The target is the bacterial RelE/StbE replicon stabilization toxin.

Here is its sequence: MTYELEFDPRAWREWQKPGETVKKQFKNKLQQIVQNLRIESARLSDLPDCYKIKLKASGYRLVYQVRDSVVVVYVIAIGKREKAAVYHQANKRL

And here is our starting binder, a nanobody: EVQLVESGGGVVQPGRSLRLSCAASGFTISSYVMHWVRQAPGKGLEWIGNISRRGATVYNPSLKSLVTISRDDSTNTLYLQMNSLRAEDTAIYYCARASIILGFFTGEYDSWGKGTLVTVSS

Predicted starting complex, target first:
């Protein structure tokens, strides 16, 4: 069963900010994640069923939640990790 | 035989609103992510937005204040409401069915309609 990708409206606004190289890197990873949802090394222990994608070169991070009841990978927040704001924003949006 | 048929196009005055329809047959419209795209004369395709299987909508940021996508599952029909039309909105408007695997992101459609022409005359 293939999970559908959805964005929080605030995460969709954040998606518009990175350049095309960063967007392509995230797209590639998200395409893999909808096929293999849970990568335990990327789990965020304080957030229910949430995981991160880290792009080392750019410093961008993306937080997603697996929502089995609606068969969705839900993108909660996207940003750079300069001030750890991405994880704080993800928590506020749950 | 999957078919998508757009309708509701025509000549309309600037500042008016118009609702386009896309009648789907051969599949259940709520089982796929559905997209609206347009092509102005001499231009490439411009993505307008999509509606997810469960009804969540996402729009091209440059158009989000002007358009609304909706779906009527009982009639298997997709809609595009356009407001405050301008001459630059003159285009052929298409609905498209995305593959389930790539459904959110644009560029991978497995079925298209023939399009409906909208002309905004000034």
């Amino acid at each position: 069963m293939t999970y559908e990708l959805e964005f929080d409206p605030r995460a969709w606004r954040e998606w518009q900010k990175p350049g095309e190289t960063v967007k392509k890197q995230f797209k590639n990873k998200l395409q893999q994640i909808v096929q293999n949802l849970r990568i335990e090394s990327a789990r965020l222990s304080d957030l229910p069923d949430c995981y991160k994608i880290k792009l080392k070169a750019s410093g961008y991070r993306l937080v997603y939640q697996v929502r089995d009841s609606v068969v969705v990978v839900y993108v909660i927040a996207i940003g750079k990790r300069e001030k750890a704001a991405v994880y704080h924003q993800a928590n506020k949006r749950l | 035989e999957v078919q998508l048929v757009e309708s509701g196009g025509g000549v309309v005055q600037p500042g008016r609103s118009l609702r386009l329809s896309c009648a789907a047959s051969g599949f259940t419209i709520s089982s796929y992510v559905m997209h609206w795209v347009r092509q102005a004369p001499g231009k490439g395709l411009e993505w307008i937005g999509n509606i997810s299987r469960r009804g969540a909508t996402v729009y091209n940021p440059s158009l989000k204040s002007l358009v609304t996508i909706s779906r009527d599952d009982s009639t298997n029909t997709l809609y595009l409401q356009m407001n405050s039309l301008r001459a630059e909105d003159t285009a052929i408007y298409y609905c498209a069915r995305a593959s389930i695997i790539l459904g959110f992101f644009t560029g991978e459609y497995d079925s298209w309609g023939k399009g409906t022409l909208v002309t905004v005359s000034s």

Every structure and binding outcome that follows comes from computation rather than experiment.

## Variant 1: R54H

Once R54H is made, the predicted interaction with the target is undermined. Numbering each chain sequentially, we are in the binder's CDR2, trading a long, positive arginine for a shorter, mostly neutral histidine. Neither design can be placed reliably on the target, so contacts can't tell us why. We keep the starting design.

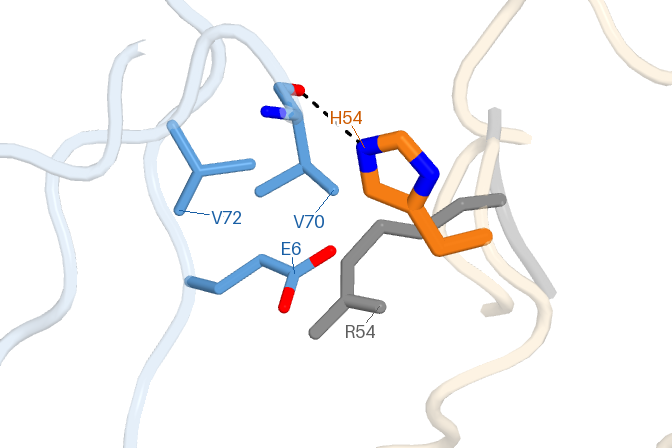
R54H near target Glu6, Val70 and Val72, with the old side chain in gray, the new one in orange and target residues in blue. Here and below, any dashes link polar atoms that lie close in one sampled model; the discussion ignores those that don't recur across predictions.

## Variant 2: F105V

Applied to this binder, F105V is predicted to be detrimental to binding. This CDR3 position stays hydrophobic but gives up its aromatic ring. Size may matter here, though without a dependable pose for either design, that is a guess.

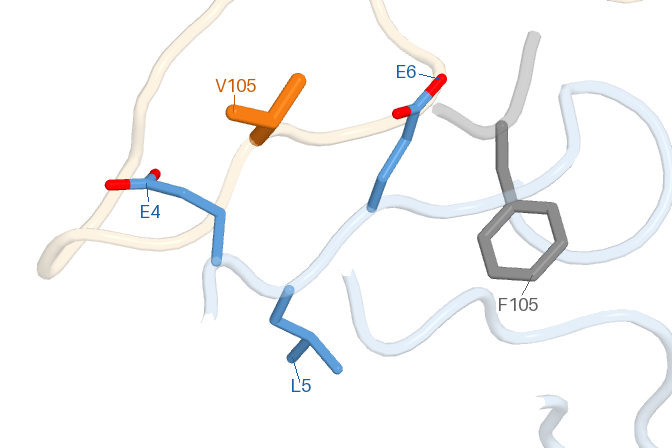
F105V near target Glu4, Leu5 and Glu6, with the old binder laid onto the new pose.

## Variant 3: F104R

Introducing F104R decreases the binder's predicted affinity. One step back along CDR3, a flexible, charged side chain replaces a flat, oily ring. The binding geometry remains unresolved, so we can't point to a lost contact. Phe104 stays.

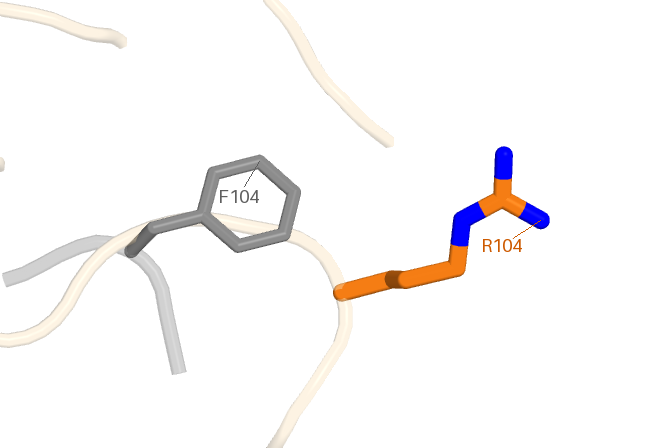
F104R, with the old binder laid onto the new pose and no target residue close enough to draw.

## Variant 4: I100L

Carrying I100L, the binder is expected to interact more weakly than the running best, still our starting design. The mutation only moves a branch within a CDR3 side chain. Neither model settles on the target, which leaves the result unexplained.

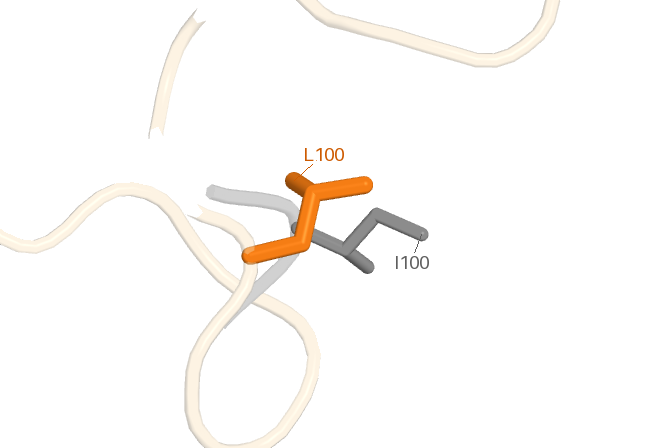
I100L, with the old binder superimposed on the new pose and no target residue within drawing range.

## Variant 5: S52T

Once S52T is made, the modelled interaction is strengthened, and this becomes the running best. Threonine keeps serine's hydroxyl and adds a methyl group. We now have a credible pose, with Thr52 in the binder's CDR2 resting against target Glu4. The methyl may add packing or steady the loop, but we have no trustworthy earlier pose for comparison.

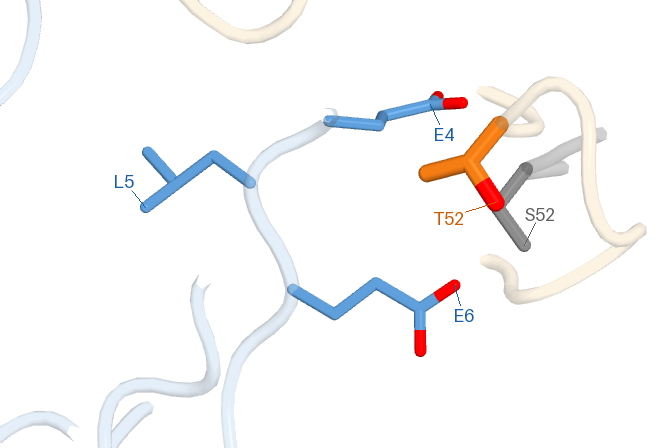
S52T beside target Glu4, Leu5 and Glu6.

## Variant 6: R54Y

R54Y is predicted to be highly detrimental to binding. In the running best, binder Arg54 forms a salt bridge with target Glu6 and lies against target Val70 and Val72. With tyrosine, the binder no longer docks convincingly. Since histidine also fares worse here, the likely requirement is a positive charge that can reach the glutamate.

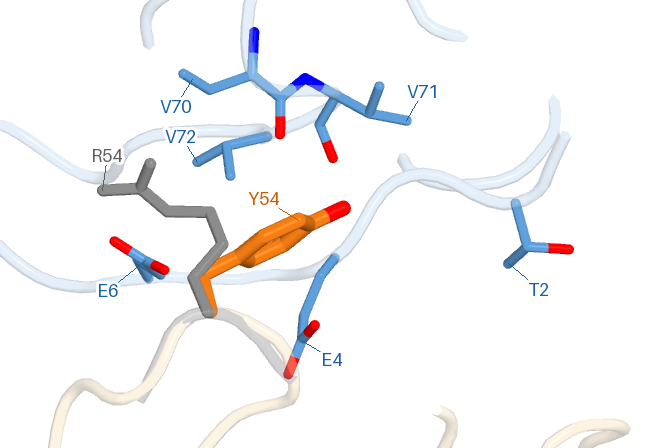
R54Y laid onto the earlier design's pose, with target residues including Glu4, Glu6, Val70 and Val72.

## Variant 7: R53T

Introducing R53T lowers the computed affinity. Arg53, also in the binder's CDR2, engages target Glu4 through packing, a salt bridge and a hydrogen bond from its own backbone. It also hydrogen-bonds to the backbone of target Thr2. Threonine has neither the reach nor the charge, which may be why the pose becomes uncertain. We keep both arginines.

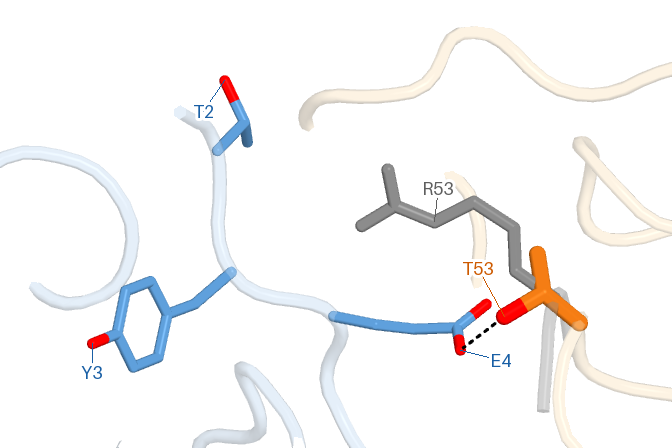
R53T alongside target Thr2, Tyr3 and Glu4.

## Variant 8: V58Y

Carrying V58Y, the binder forms a stronger predicted interaction than the running best, so we carry this mutation forward. Valine at this CDR2 position touches only target Trp12. Tyrosine keeps that contact, reaches target Phe7 and hydrogen-bonds to its backbone. A ring with a polar tip seems well suited to two aromatic residues beside an accessible backbone. Elsewhere, binder Leu102 picks up target Leu5 and Val34.

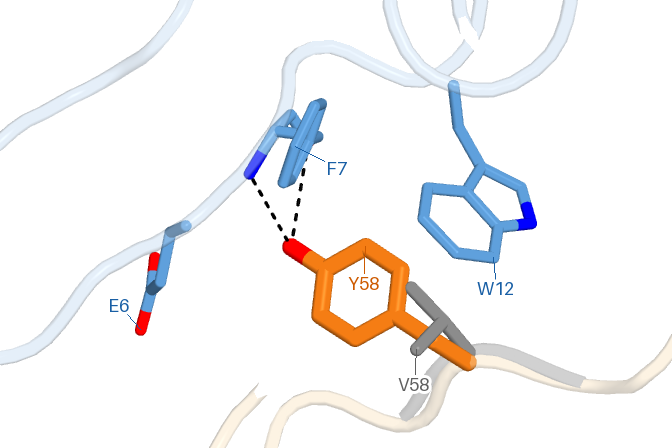
V58Y with target Glu6, Phe7 and Trp12.

## Variant 9: R53I

Once R53I is made, the predicted interaction is severely undermined. Notice what survives: isoleucine still lies against target Glu4, and its backbone still hydrogen-bonds there. What goes is the salt bridge, the bond to target Thr2, and binder Arg54's contact with target Val72. Together with the threonine variant, this suggests that packing cannot stand in for arginine's charged tip.

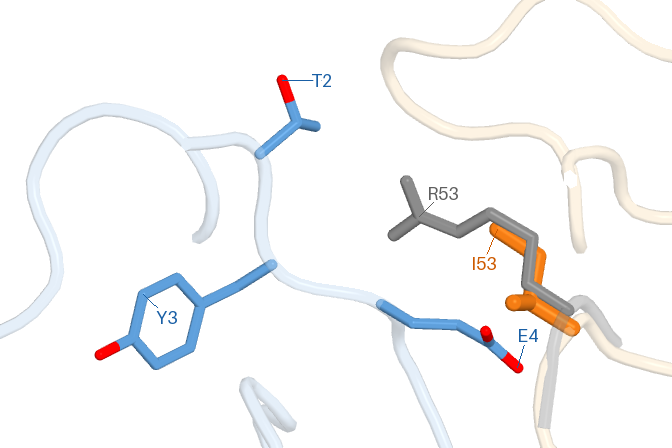
R53I next to target Thr2, Tyr3 and Glu4.

## Variant 10: I100G

Applied to this binder, I100G is predicted to be beneficial, and it joins the running best. The CDR3 isoleucine only grazes target Thr2, whereas glycine's backbone hydrogen-bonds to target Glu4. There are costs: binder Arg53 loses its bond to target Thr2, and binder Leu102 leaves target Val34. Plausibly, removing an underused side chain lets the loop fit closer to the target's strand.

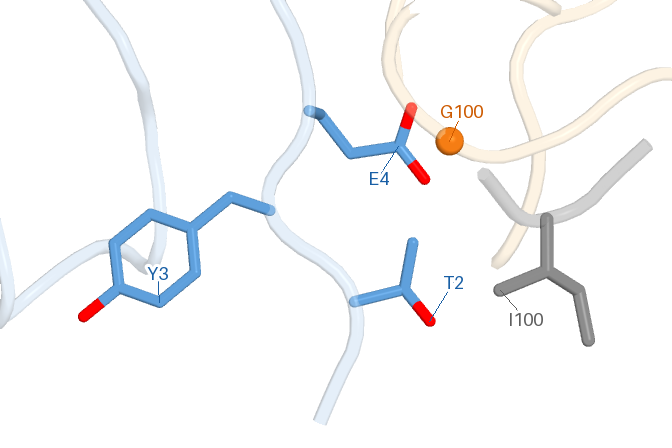
I100G with target Thr2, Tyr3 and Glu4, the old binder laid onto the new pose.

## Variant 11: F104I

Introducing F104I leaves the predicted affinity about the same. Binder Phe104 sits against target Leu5, Phe7 and Trp12. Isoleucine keeps the first two and loses the tryptophan, while binder Leu102 gains target Lys27 and Val34. Those changes may offset each other, so a ring appears optional here. The running best keeps phenylalanine.

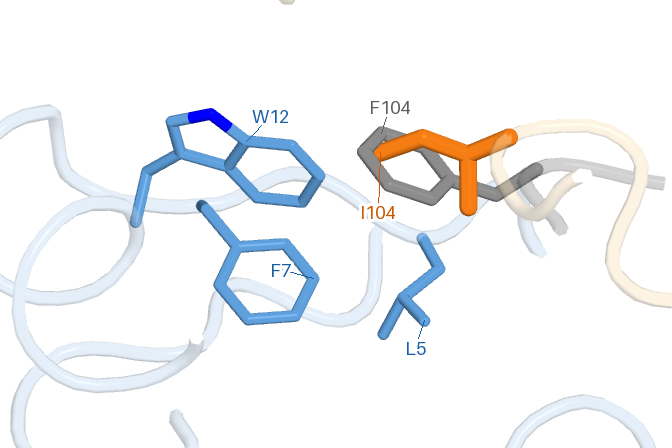
F104I among target Leu5, Phe7 and Trp12.

## Variant 12: G100L

Carrying G100L, the binder has a weaker modelled interaction than the running best. The backbone hydrogen bond to target Glu4 disappears, and leucine merely brushes target Thr2. Binder Arg53 and Leu102 recover their contacts with target Thr2 and Val34, respectively, but apparently that doesn't compensate. This is much the arrangement we saw with isoleucine, so glycine stays.

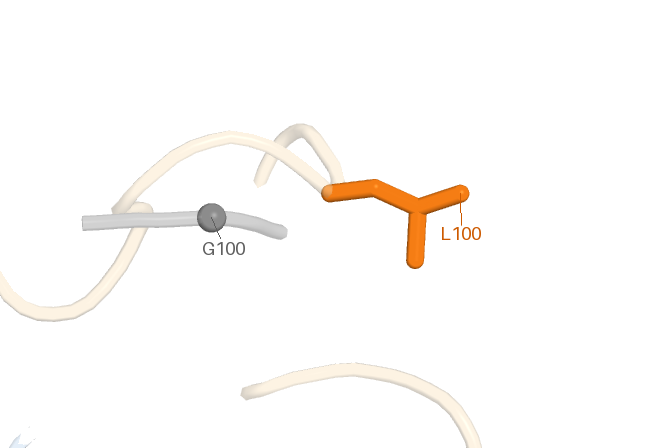
G100L, with the old binder placed on the new pose and no target residue near enough to show.

## Variant 13: F105Y

Once F105Y is made, the computed interaction is sharply weakened. Binder Phe105 nestles among target Leu5, Phe7, Trp15, Lys27 and Leu30, a largely hydrophobic pocket between strand and helices. Tyrosine only skims target Glu20 and Lys27, although binder Arg53 regains its bond to target Thr2. Why should one hydroxyl matter so much? Burying it without a hydrogen-bond partner is costly, and that probably keeps the ring out.

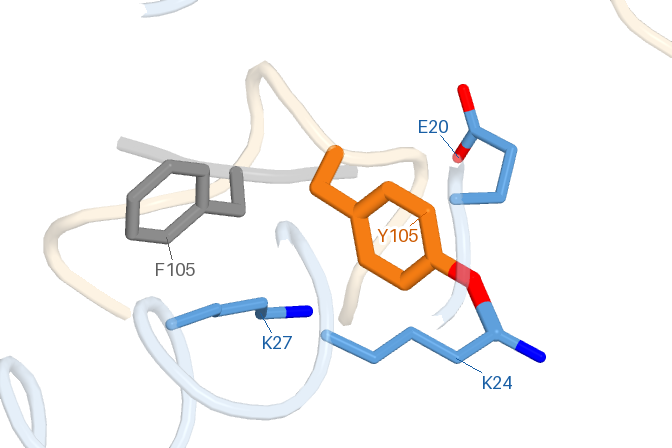
F105Y near target Glu20, Lys24 and Lys27, with the old binder laid onto the new pose.

## Variant 14: Y58K

Y58K is predicted to be very damaging to binding. The local contacts don't explain it, since lysine still meets target Phe7 and Trp12 and still bonds to the Phe7 backbone. But binder Tyr59 loses its backbone hydrogen bond to target Trp12, and binder Arg54 ends up near target Arg67, another positive charge. Those shifts could contribute, as could a flexible chain fitting less snugly than a ring.

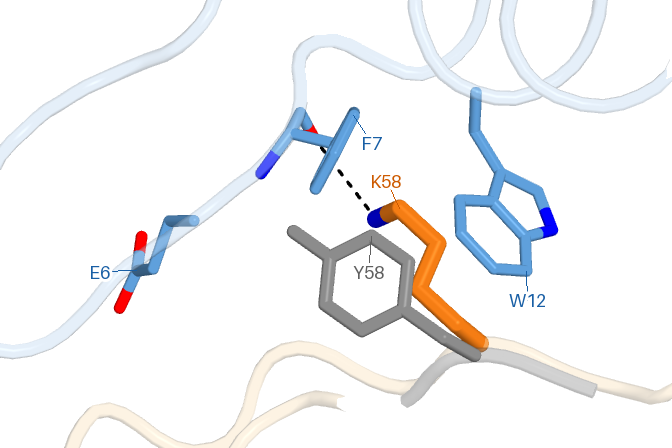
Y58K beside target Glu6, Phe7 and Trp12.

## Variant 15: Y58V

Introducing Y58V greatly decreases the expected affinity. Going back to valine retains target Trp12 but gives up both the packing and the hydrogen bond at target Phe7. Binder Leu102 gains target Lys27, seemingly to little avail. We have now seen this swap in both directions, and both favor tyrosine.

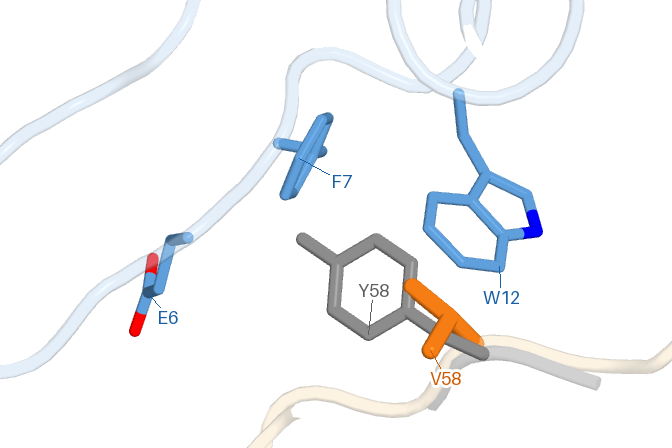
Y58V shown with target Glu6, Phe7 and Trp12.

## Variant 16: F104R

Carrying F104R, the binder is predicted to interact far more weakly than the running best. We met this mutation earlier, but now we can see what it removes: a ring against target Leu5, Phe7 and Trp12. With arginine, no reliable pose emerges. Given that isoleucine is tolerated, the problem is probably a charge on a nonpolar patch.

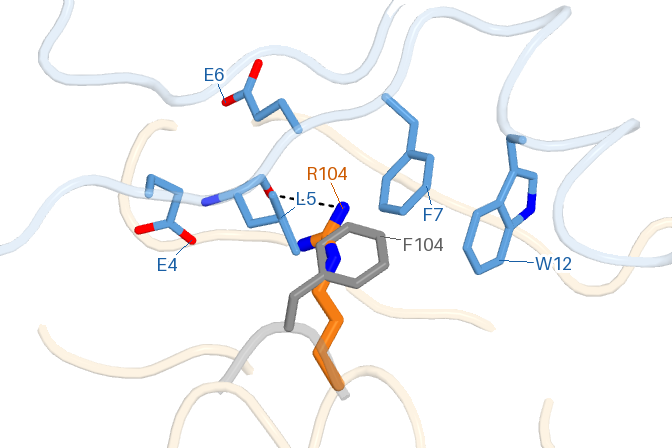
F104R with target Glu4, Leu5, Glu6, Phe7 and Trp12.

## Variant 17: E108Y

Once E108Y is made, the predicted interaction is strengthened, and we keep the mutation. Glu108 in the binder's CDR3 has no consistent partner on the target. Tyrosine makes only glancing contact with target Lys27, and binder Leu102 now leans on that lysine too. Such small changes don't fully explain the gain, which may come indirectly from how the loop sits.

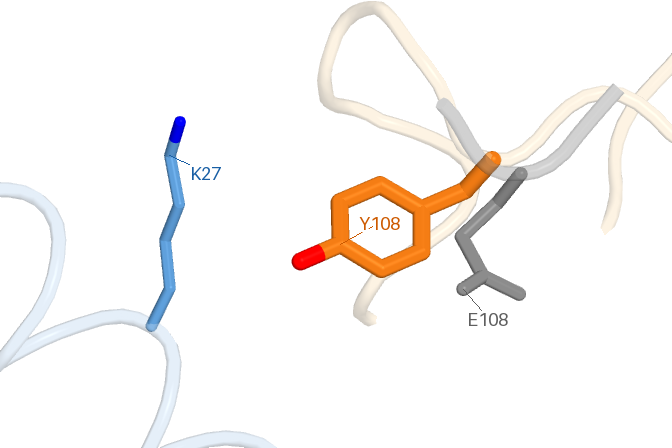
E108Y near target Lys27.

## What this target wants

The best design overall carries S52T+V58Y+I100G+E108Y. It is predicted to bind far better than the start, with a confidently modelled interface.

Here is its sequence: EVQLVESGGGVVQPGRSLRLSCAASGFTISSYVMHWVRQAPGKGLEWIGNITRRGATYYNPSLKSLVTISRDDSTNTLYLQMNSLRAEDTAIYYCARASGILGFFTGYYDSWGKGTLVTVSS

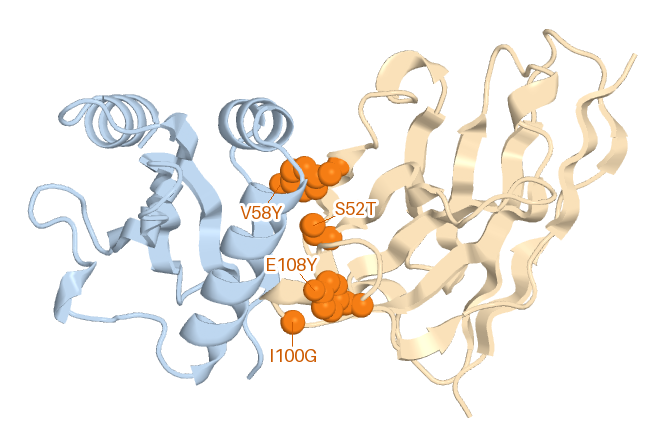
The whole final complex, with the target in pale blue, the binder in pale orange and side chains that differ from the start as orange spheres.

So what do the predictions favor? First, positive charge facing the target's acidic strand. Binder Arg53 pairs with target Glu4 and, in the final model, bonds to the backbone of target Val70 and Val71. Binder Arg54 pairs with target Glu6, which now also hydrogen-bonds to binder Thr52.

Second, they favor substantial hydrophobic side chains in CDR3: phenylalanine at 105 for the pocket, and phenylalanine or isoleucine at 104 over target Leu5 and Phe7. Binder Ile101 adds a backbone-to-backbone bond with target Tyr3 and packing that includes target Leu5, Val34 and Val73, while binder Leu102 meets target Lys27 and Gln31. From the framework, Trp47 and Pro61 touch target Trp12 and Gln16, respectively. No variant tests binder positions 47, 61, 101 or 102, so their preferences remain open.

Third, they favor tyrosine at binder position 58, joining aromatic packing to a hydrogen bond with the target's backbone. Glycine at 100 and tyrosine at 108 also help, perhaps through loop shape, since neither is among the final model's main contacts.

And they argue against replacing the binder's arginines at 53 and 54 with neutral residues, losing the ring at 58, adding bulk at 100, putting a positive charge at 104, or making 105 smaller or more polar.